# Nanobody design against a Bacteroidota lipoyl-binding domain-containing protein

Target sequence: MKYDILVTEQGEYKTTFSRKYLIRKNYAPLNIKNVISAIPGTIIKLNIALKDEVAEGDVLLELDAMKMHNKILAPMSGIIKSIHVTEGVRVPKNFLMVEFE

Starting nanobody, numbered sequentially along the chain: QVQLVESGGGVVQPGRSLRLSCAASGSISSIDVMGWYRQAPGKQRELVASIPISDDKANYADSVKGRFTISRDNSKNTMYLQMNSLKPEDTAVYYCYALNLGRGYSGYPYNKAYWGQGTQVTVSS

Computed backbone of the complex, before any changes:
Amino acid sequence: MKYDILVTEQGEYKTTFSRKYLIRKNYAPLNIKNVISAIPGTIIKLNIALKDEVAEGDVLLELDAMKMHNKILAPMSGIIKSIHVTEGVRVPKNFLMVEFE
Amino acid sequence: QVQLVESGGGVVQPGRSLRLSCAASGSISSIDVMGWYRQAPGKQRELVASIPISDDKANYADSVKGRFTISRDNSKNTMYLQMNSLKPEDTAVYYCYALNLGRGYSGYPYNKAYWGQGTQVTVSS
């Protein structure tokens, strides 16, 4: 049984972190290419390198937050333009972690 | 093989400004991203700002947006952090970092990070 923790303004609850939330990017075109931390946490694994071609849903990195490993998935298929994080450092909430070309 | 040296820290009053510098030397052509993190007493170190070498679109933590500005002088291999409107909660040791990010092979990324020794920033009345 696999799930991620979703933190909202109203509280915390367990859920399969929805690709539907990430796929609603047609309302904010620039956000489609930006992978931003939804919760603060420590980068425990970085599965990508610059110029990698990834498919929508591929695991980009893993974040240790709220005592759980949270897999951060690619919101689109595309090529990795930039990576702003590295393993072992803590990212705050709303920090740009990965940008697509 | 990359050396990073920070400078520019000090003691300032709230509302004042400081400019931090991070000079890079050694095998700097392999660096893809530079940035800053900080560690306050009793806290975990956290990312503050970053900027890719290939473009100048800087990224900032919410706690510093609008107050801090990262920039680079490529002719001197130096990155700067302009810190305006400083608050007591900005008190920390500030470290610059540089990332050599793996590229060109799938399934096995190689990432190398370099860190400086840090410079103390203290904001107090």

All structures and binding outcomes here are computed predictions, not measurements.

## 1. L99→K and L101→N

With L99→K and L101→N in CDR3, the nanobody is predicted to be a much weaker binder than its parent, the starting design. In the parent, L99 rests against target T86, and L101 against target L50 and I83. The variant has no reliable docked arrangement. Losing nonpolar contact may be the cause, but the replacements cannot be judged separately, and neither is kept.

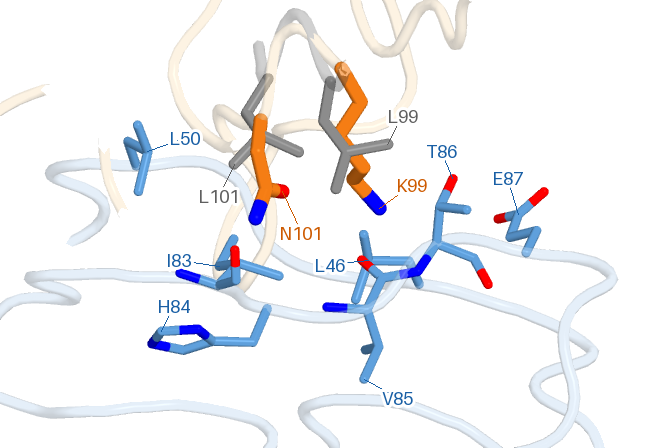
L99→K and L101→N laid onto the parent's pose near target L50, I83 and T86, with old side chains gray, new ones orange and target residues blue. Throughout, dashed lines are the polar contacts of just the one model drawn; the text follows the consensus of the predictions, so the two can differ.

## 2. D32→Y, Y97→F and Y105→S

The D32→Y, Y97→F, Y105→S mutant should bind about as well as the parent. In CDR1, Y32 extends the contact with target L50 to S82 and I83 and hydrogen-bonds to the I83 backbone. In CDR3, F97 lacks the hydroxyl that bonded to the target's H84 backbone, while position 105 makes no lasting contact either way. Gains and losses may cancel, and the parent stays.

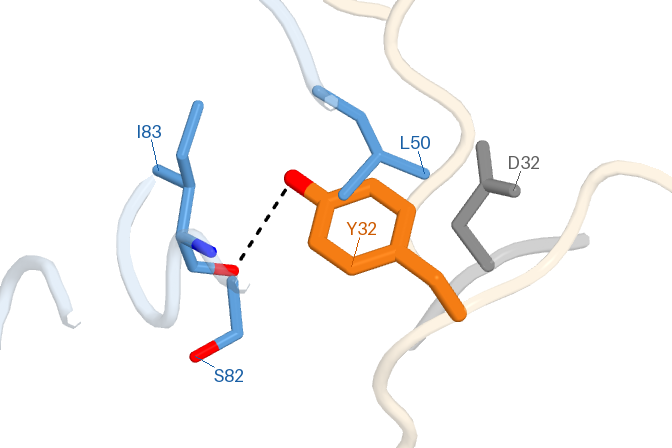
D32→Y beside target L50, S82 and I83.

## 3. L101→N and P109→N

Carrying L101→N and P109→N, the binder forms a stronger predicted interaction than the parent. N101 still touches target I83, and adds a hydrogen bond to its backbone and a backbone-to-backbone bond with target L50. N109 only grazes the loop where the proline met target N47 and I48. The new bonds may explain the gain, though neither replacement is isolated, and they cast suspicion on K99 in design 1. This becomes the parent.

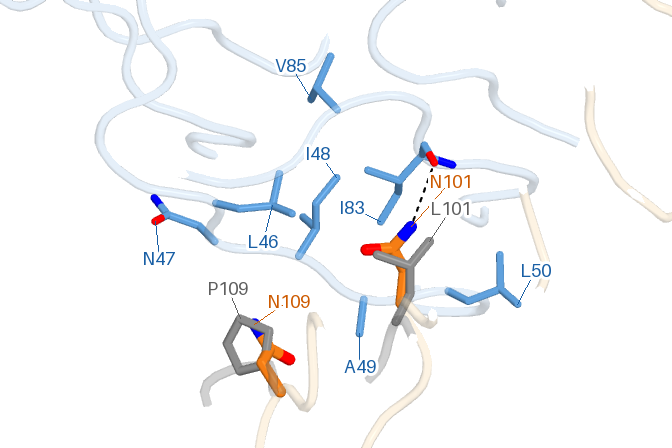
L101→N and P109→N with target L46 to L50, I83 and V85.

## 4. D55→L

As a variant of the parent, D55→L is predicted to be a roughly equal binder. This CDR2 replacement trades a salt bridge with target K81 for nonpolar contact, and removes a negative charge near target E99. Binder K57 loses its bonds to target N34 and E99. The K81 salt bridge appears dispensable, but the parent is retained.

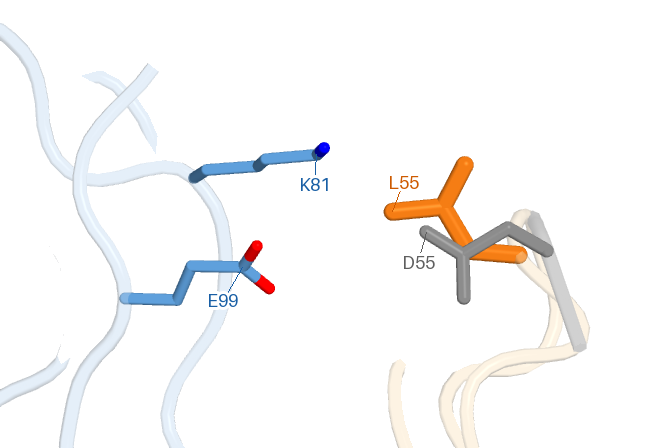
D55→L near target K81 and E99.

## 5. R103→E

The R103→E mutant should bind less avidly than the parent. R103, in CDR3, lies against target A49 and forms a salt bridge with target D52. The glutamate holds neither contact, probably because it carries the same charge as D52. The arginine stays.

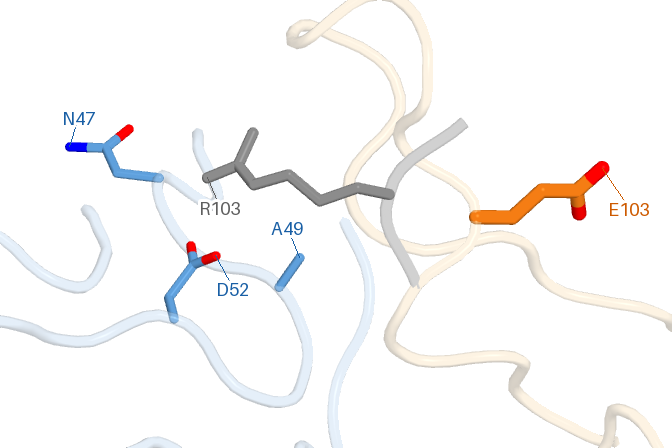
R103→E near target N47, A49 and D52.

## 6. L99→I

With L99→I, the modelled interaction is weaker than the parent's. The leucine spans target H84, V85 and T86, whereas isoleucine reaches only V85, and binder N101 loses its bond to the target's I83 backbone. Both side chains are hydrophobic, so isoleucine's branch near the backbone probably fits less well. L99 is kept.

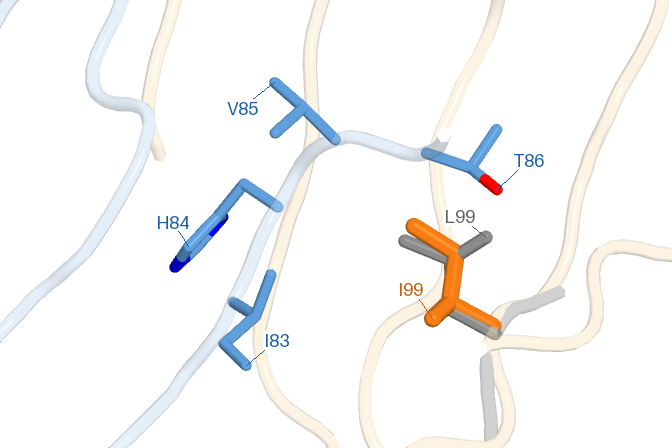
L99→I beside target I83, H84, V85 and T86.

## 7. S50→L and N111→L

The variant with S50→L and N111→L is predicted to be a far weaker binder, and no dependable complex emerges. In the parent, S50 in CDR2 hydrogen-bonds to target H84, while N111 in CDR3 touches target L46 and bonds to the target's I48 backbone. Leucine side chains can make neither bond, and the added bulk at 50 may crowd the histidine. Either could be responsible, and both are dropped.

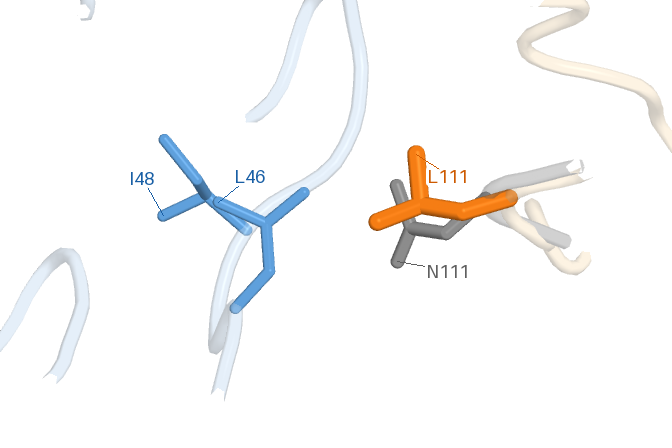
N111→L laid onto the parent's pose near target L46 and I48.

## 8. N111→Q

The N111→Q mutant should bind more avidly than the parent. Glutamine keeps the contact with target L46 and exchanges the bond to the target's I48 backbone for bonds to the V85 backbone and to T86. Binder N109 also gains a bond to the target's L46 backbone. One extra methylene seems to bring the amide within reach of better partners. This is the new parent.

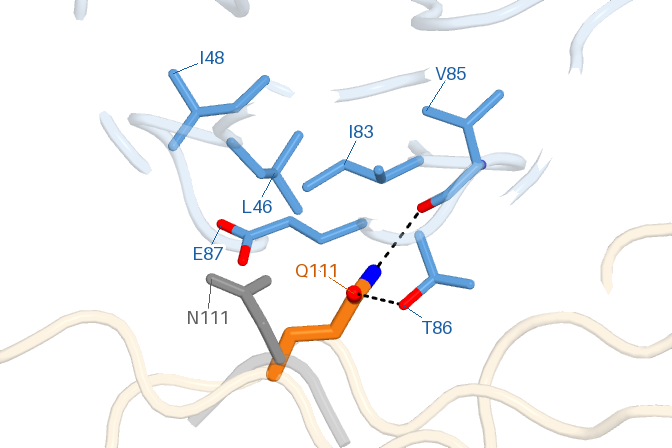
N111→Q among target L46, I48, V85 and T86.

## 9. D32→P

Carrying D32→P, the binder is expected to interact more weakly than the parent. Proline touches target L50 just as aspartate does, but binder N101, N109 and Q111 each lose a hydrogen bond to the target's backbone. Since tyrosine appeared tolerable here, proline's rigid backbone may be the problem, shifting the neighboring CDR3. D32 remains.

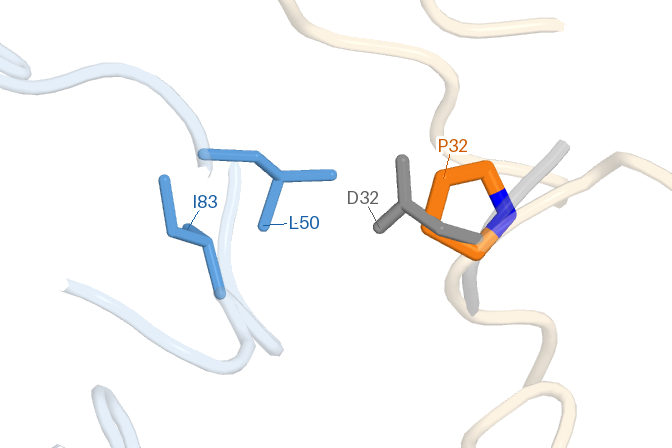
D32→P near target L50 and I83.

## 10. N101→A

As a variant of the parent, N101→A is a much weaker binder in the prediction. Alanine touches target L50 but loses the backbone pairing with it, along with both the hydrogen bond and the packing at target I83. The framework salt bridge from binder E46 to target R90 also disappears. A methyl group seems too small to anchor the loop, so N101 stays.

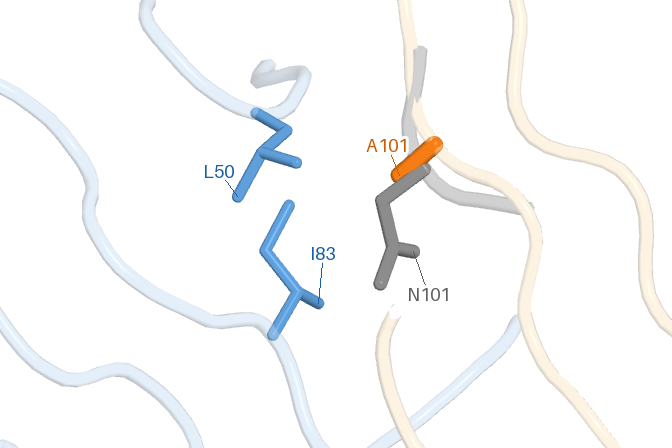
N101→A beside target L50 and I83.

## 11. L99→S and Q111→E

The L99→S, Q111→E mutant should bind far less avidly than the parent. Serine gives up the leucine's contacts with target H84 and T86. Glutamate still touches target L46, but loses the bonds to target V85 and T86 and puts a negative charge near target E87. Lost packing and repulsion could both contribute, and neither replacement is kept.

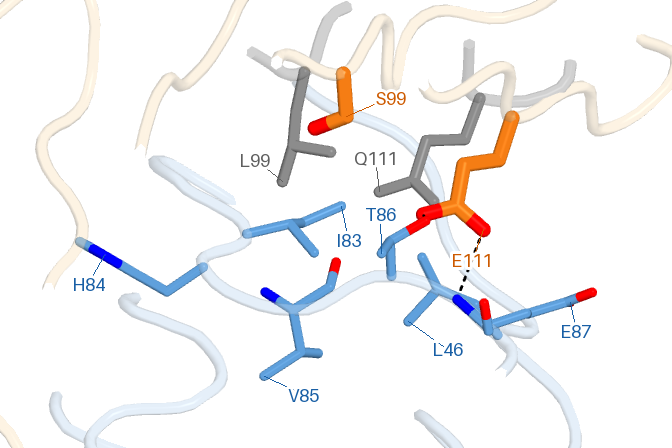
Q111→E and L99→S near target L46, H84, T86 and E87.

## 12. P52→A and G102→S

With P52→A and G102→S, the predicted interaction is stronger than the parent's. In CDR2, A52 has less contact with target H84 than the proline does. In CDR3, S102 skims target A49 and L50, as glycine does. Binder K57 gains contact with target E99, but these small shifts do not explain the improvement. The pair is carried forward into a new parent.

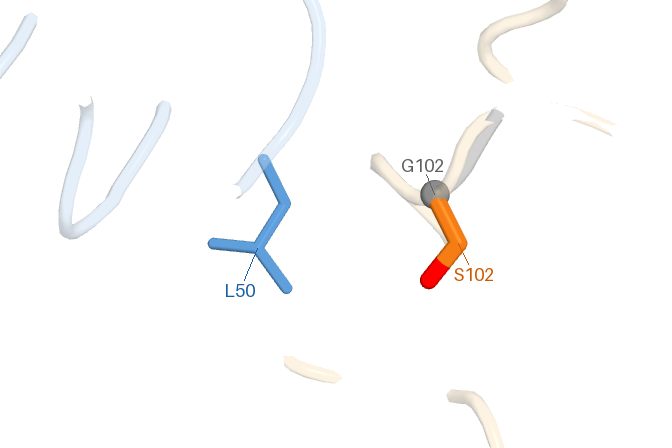
G102→S beside target L50.

## 13. Y105→R

The Y105→R variant is predicted to be about as effective a binder as the parent. Neither side chain stays in touch with the target, which probably leaves this CDR3 position free to vary. The parent is unchanged.

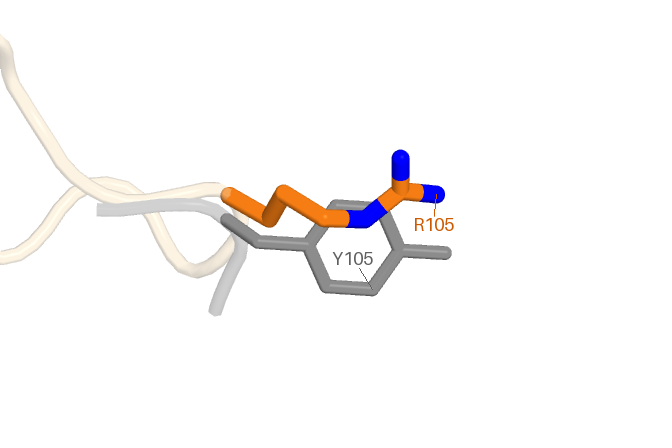
Y105→R, with no target residue close enough to draw.

## 14. L99→Q and N101→L

The L99→Q, N101→L mutant should bind much less avidly than the parent. Q99 hydrogen-bonds to target T86 but abandons the leucine's contact with target H84. L101 retains the backbone pairing with target L50 and touches L50 and I83, yet cannot bond to the I83 backbone. Binder V33 also leaves target H84, and binder Q111 loses its bond to target V85. One new bond apparently cannot offset these losses, and both replacements are discarded.

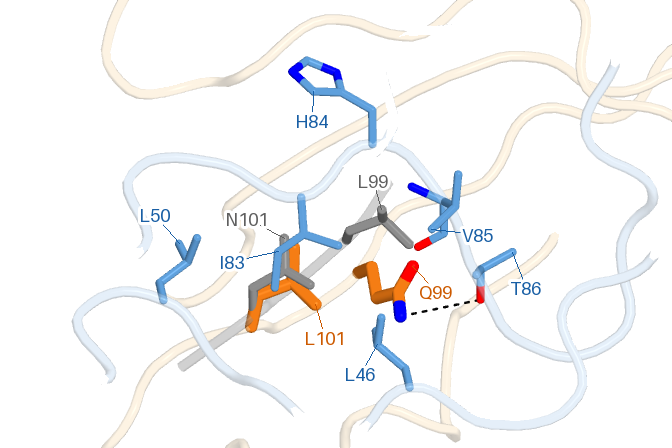
N101→L and L99→Q near target L50, I83, H84 and T86.

## 15. Y97→L

Carrying Y97→L, the binder forms a weaker modelled interaction than the parent. The tyrosine hydrogen-bonds to the target's H84 backbone, whereas leucine only leans against target T86. In this setting, that contact seems a poor exchange for the bond. The parent stands.

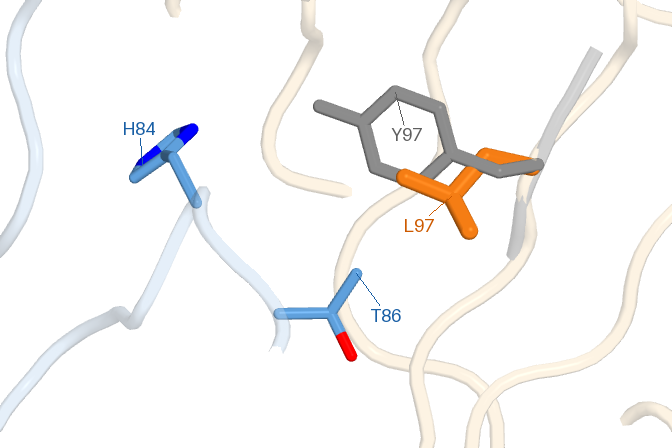
Y97→L near target H84 and T86.

## 16. Y97→L, Y105→R and Y110→S

With Y97→L, Y105→R and Y110→S together, the nanobody is predicted to be a stronger binder than the parent. L97 again trades the bond to target H84 for contact with T86, and R105 stays clear of the target. S110 brushes target A49, where the tyrosine has no regular contact, and framework R45 gains contact with target V89. Alone, Y97→L is unfavorable and Y105→R neutral, which points to Y110→S or its combination with them, though the contacts offer little explanation. All three enter the new parent.

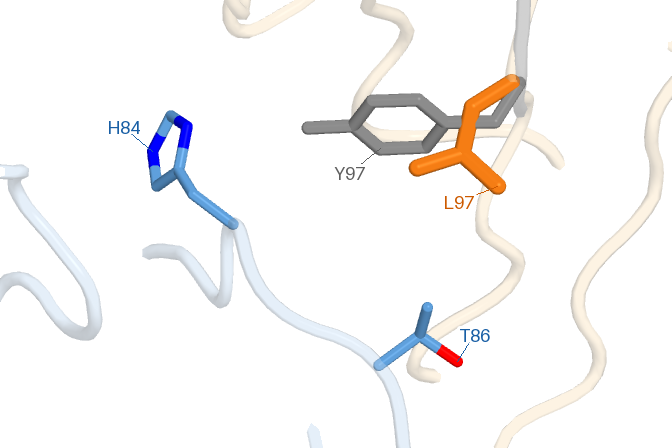
Y97→L near target H84 and T86.

## 17. S50→D, L97→R and N101→L

The S50→D, L97→R, N101→L mutant should bind far less avidly than the parent, and it finds no trustworthy docking position. It places charges where S50 bonds to target H84 and L97 meets target T86, and removes the amide that bonds to the target's I83 backbone. Burying those charges may be costly, but no replacement can be singled out. None is kept.

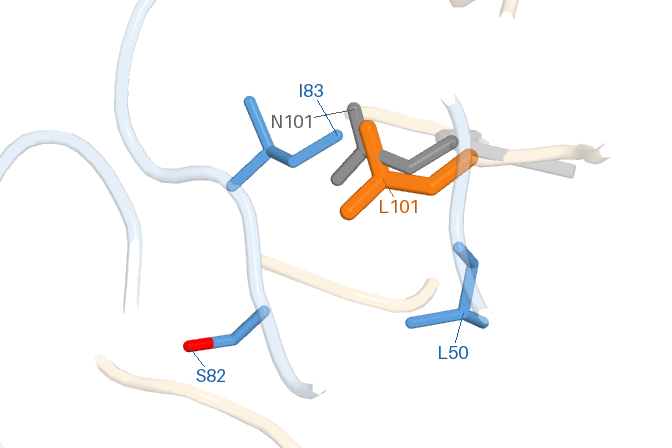
N101→L laid onto the parent's pose near target L50, S82 and I83.

## What the predictions favor

Design 16 is the best overall, with a confidently modelled interface and much stronger predicted binding than the start. It carries P52→A, Y97→L, L101→N, G102→S, Y105→R, P109→N, Y110→S and N111→Q.

Final sequence: QVQLVESGGGVVQPGRSLRLSCAASGSISSIDVMGWYRQAPGKQRELVASIAISDDKANYADSVKGRFTISRDNSKNTMYLQMNSLKPEDTAVYYCLALNNSRGRSGYNSQKAYWGQGTQVTVSS

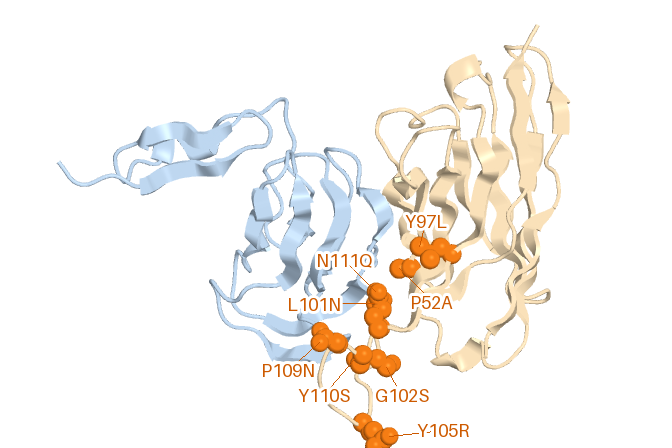
The final complex, with the target pale blue, the binder pale orange and side chains that differ from the start as orange spheres.

The predictions favor a binder that covers target I83 to T86 and satisfies the backbone there with neutral amides: asparagine at binder 101 for target I83, and glutamine at 111 for target V85 and T86. Leucine at 99 fits against target H84, and arginine at 103 complements target D52. Serine at 50 also bonds to target H84, though it is only ever replaced alongside other residues.

Binder framework residues 44 to 47, never varied, hold target R90 and its hydrophobic neighbors through backbone pairing, a salt bridge and nonpolar contact. Binder positions 55 and 105 look tolerant, while the value of leucine at 97 depends on the accompanying replacements.

The predictions disfavor proline at binder 32, isoleucine at 99, alanine at 101 and glutamate at 103. With less certainty, because they come only in combinations, they also argue against polar side chains at 99, leucine or aspartate at 50, arginine at 97, and leucine or glutamate at 111.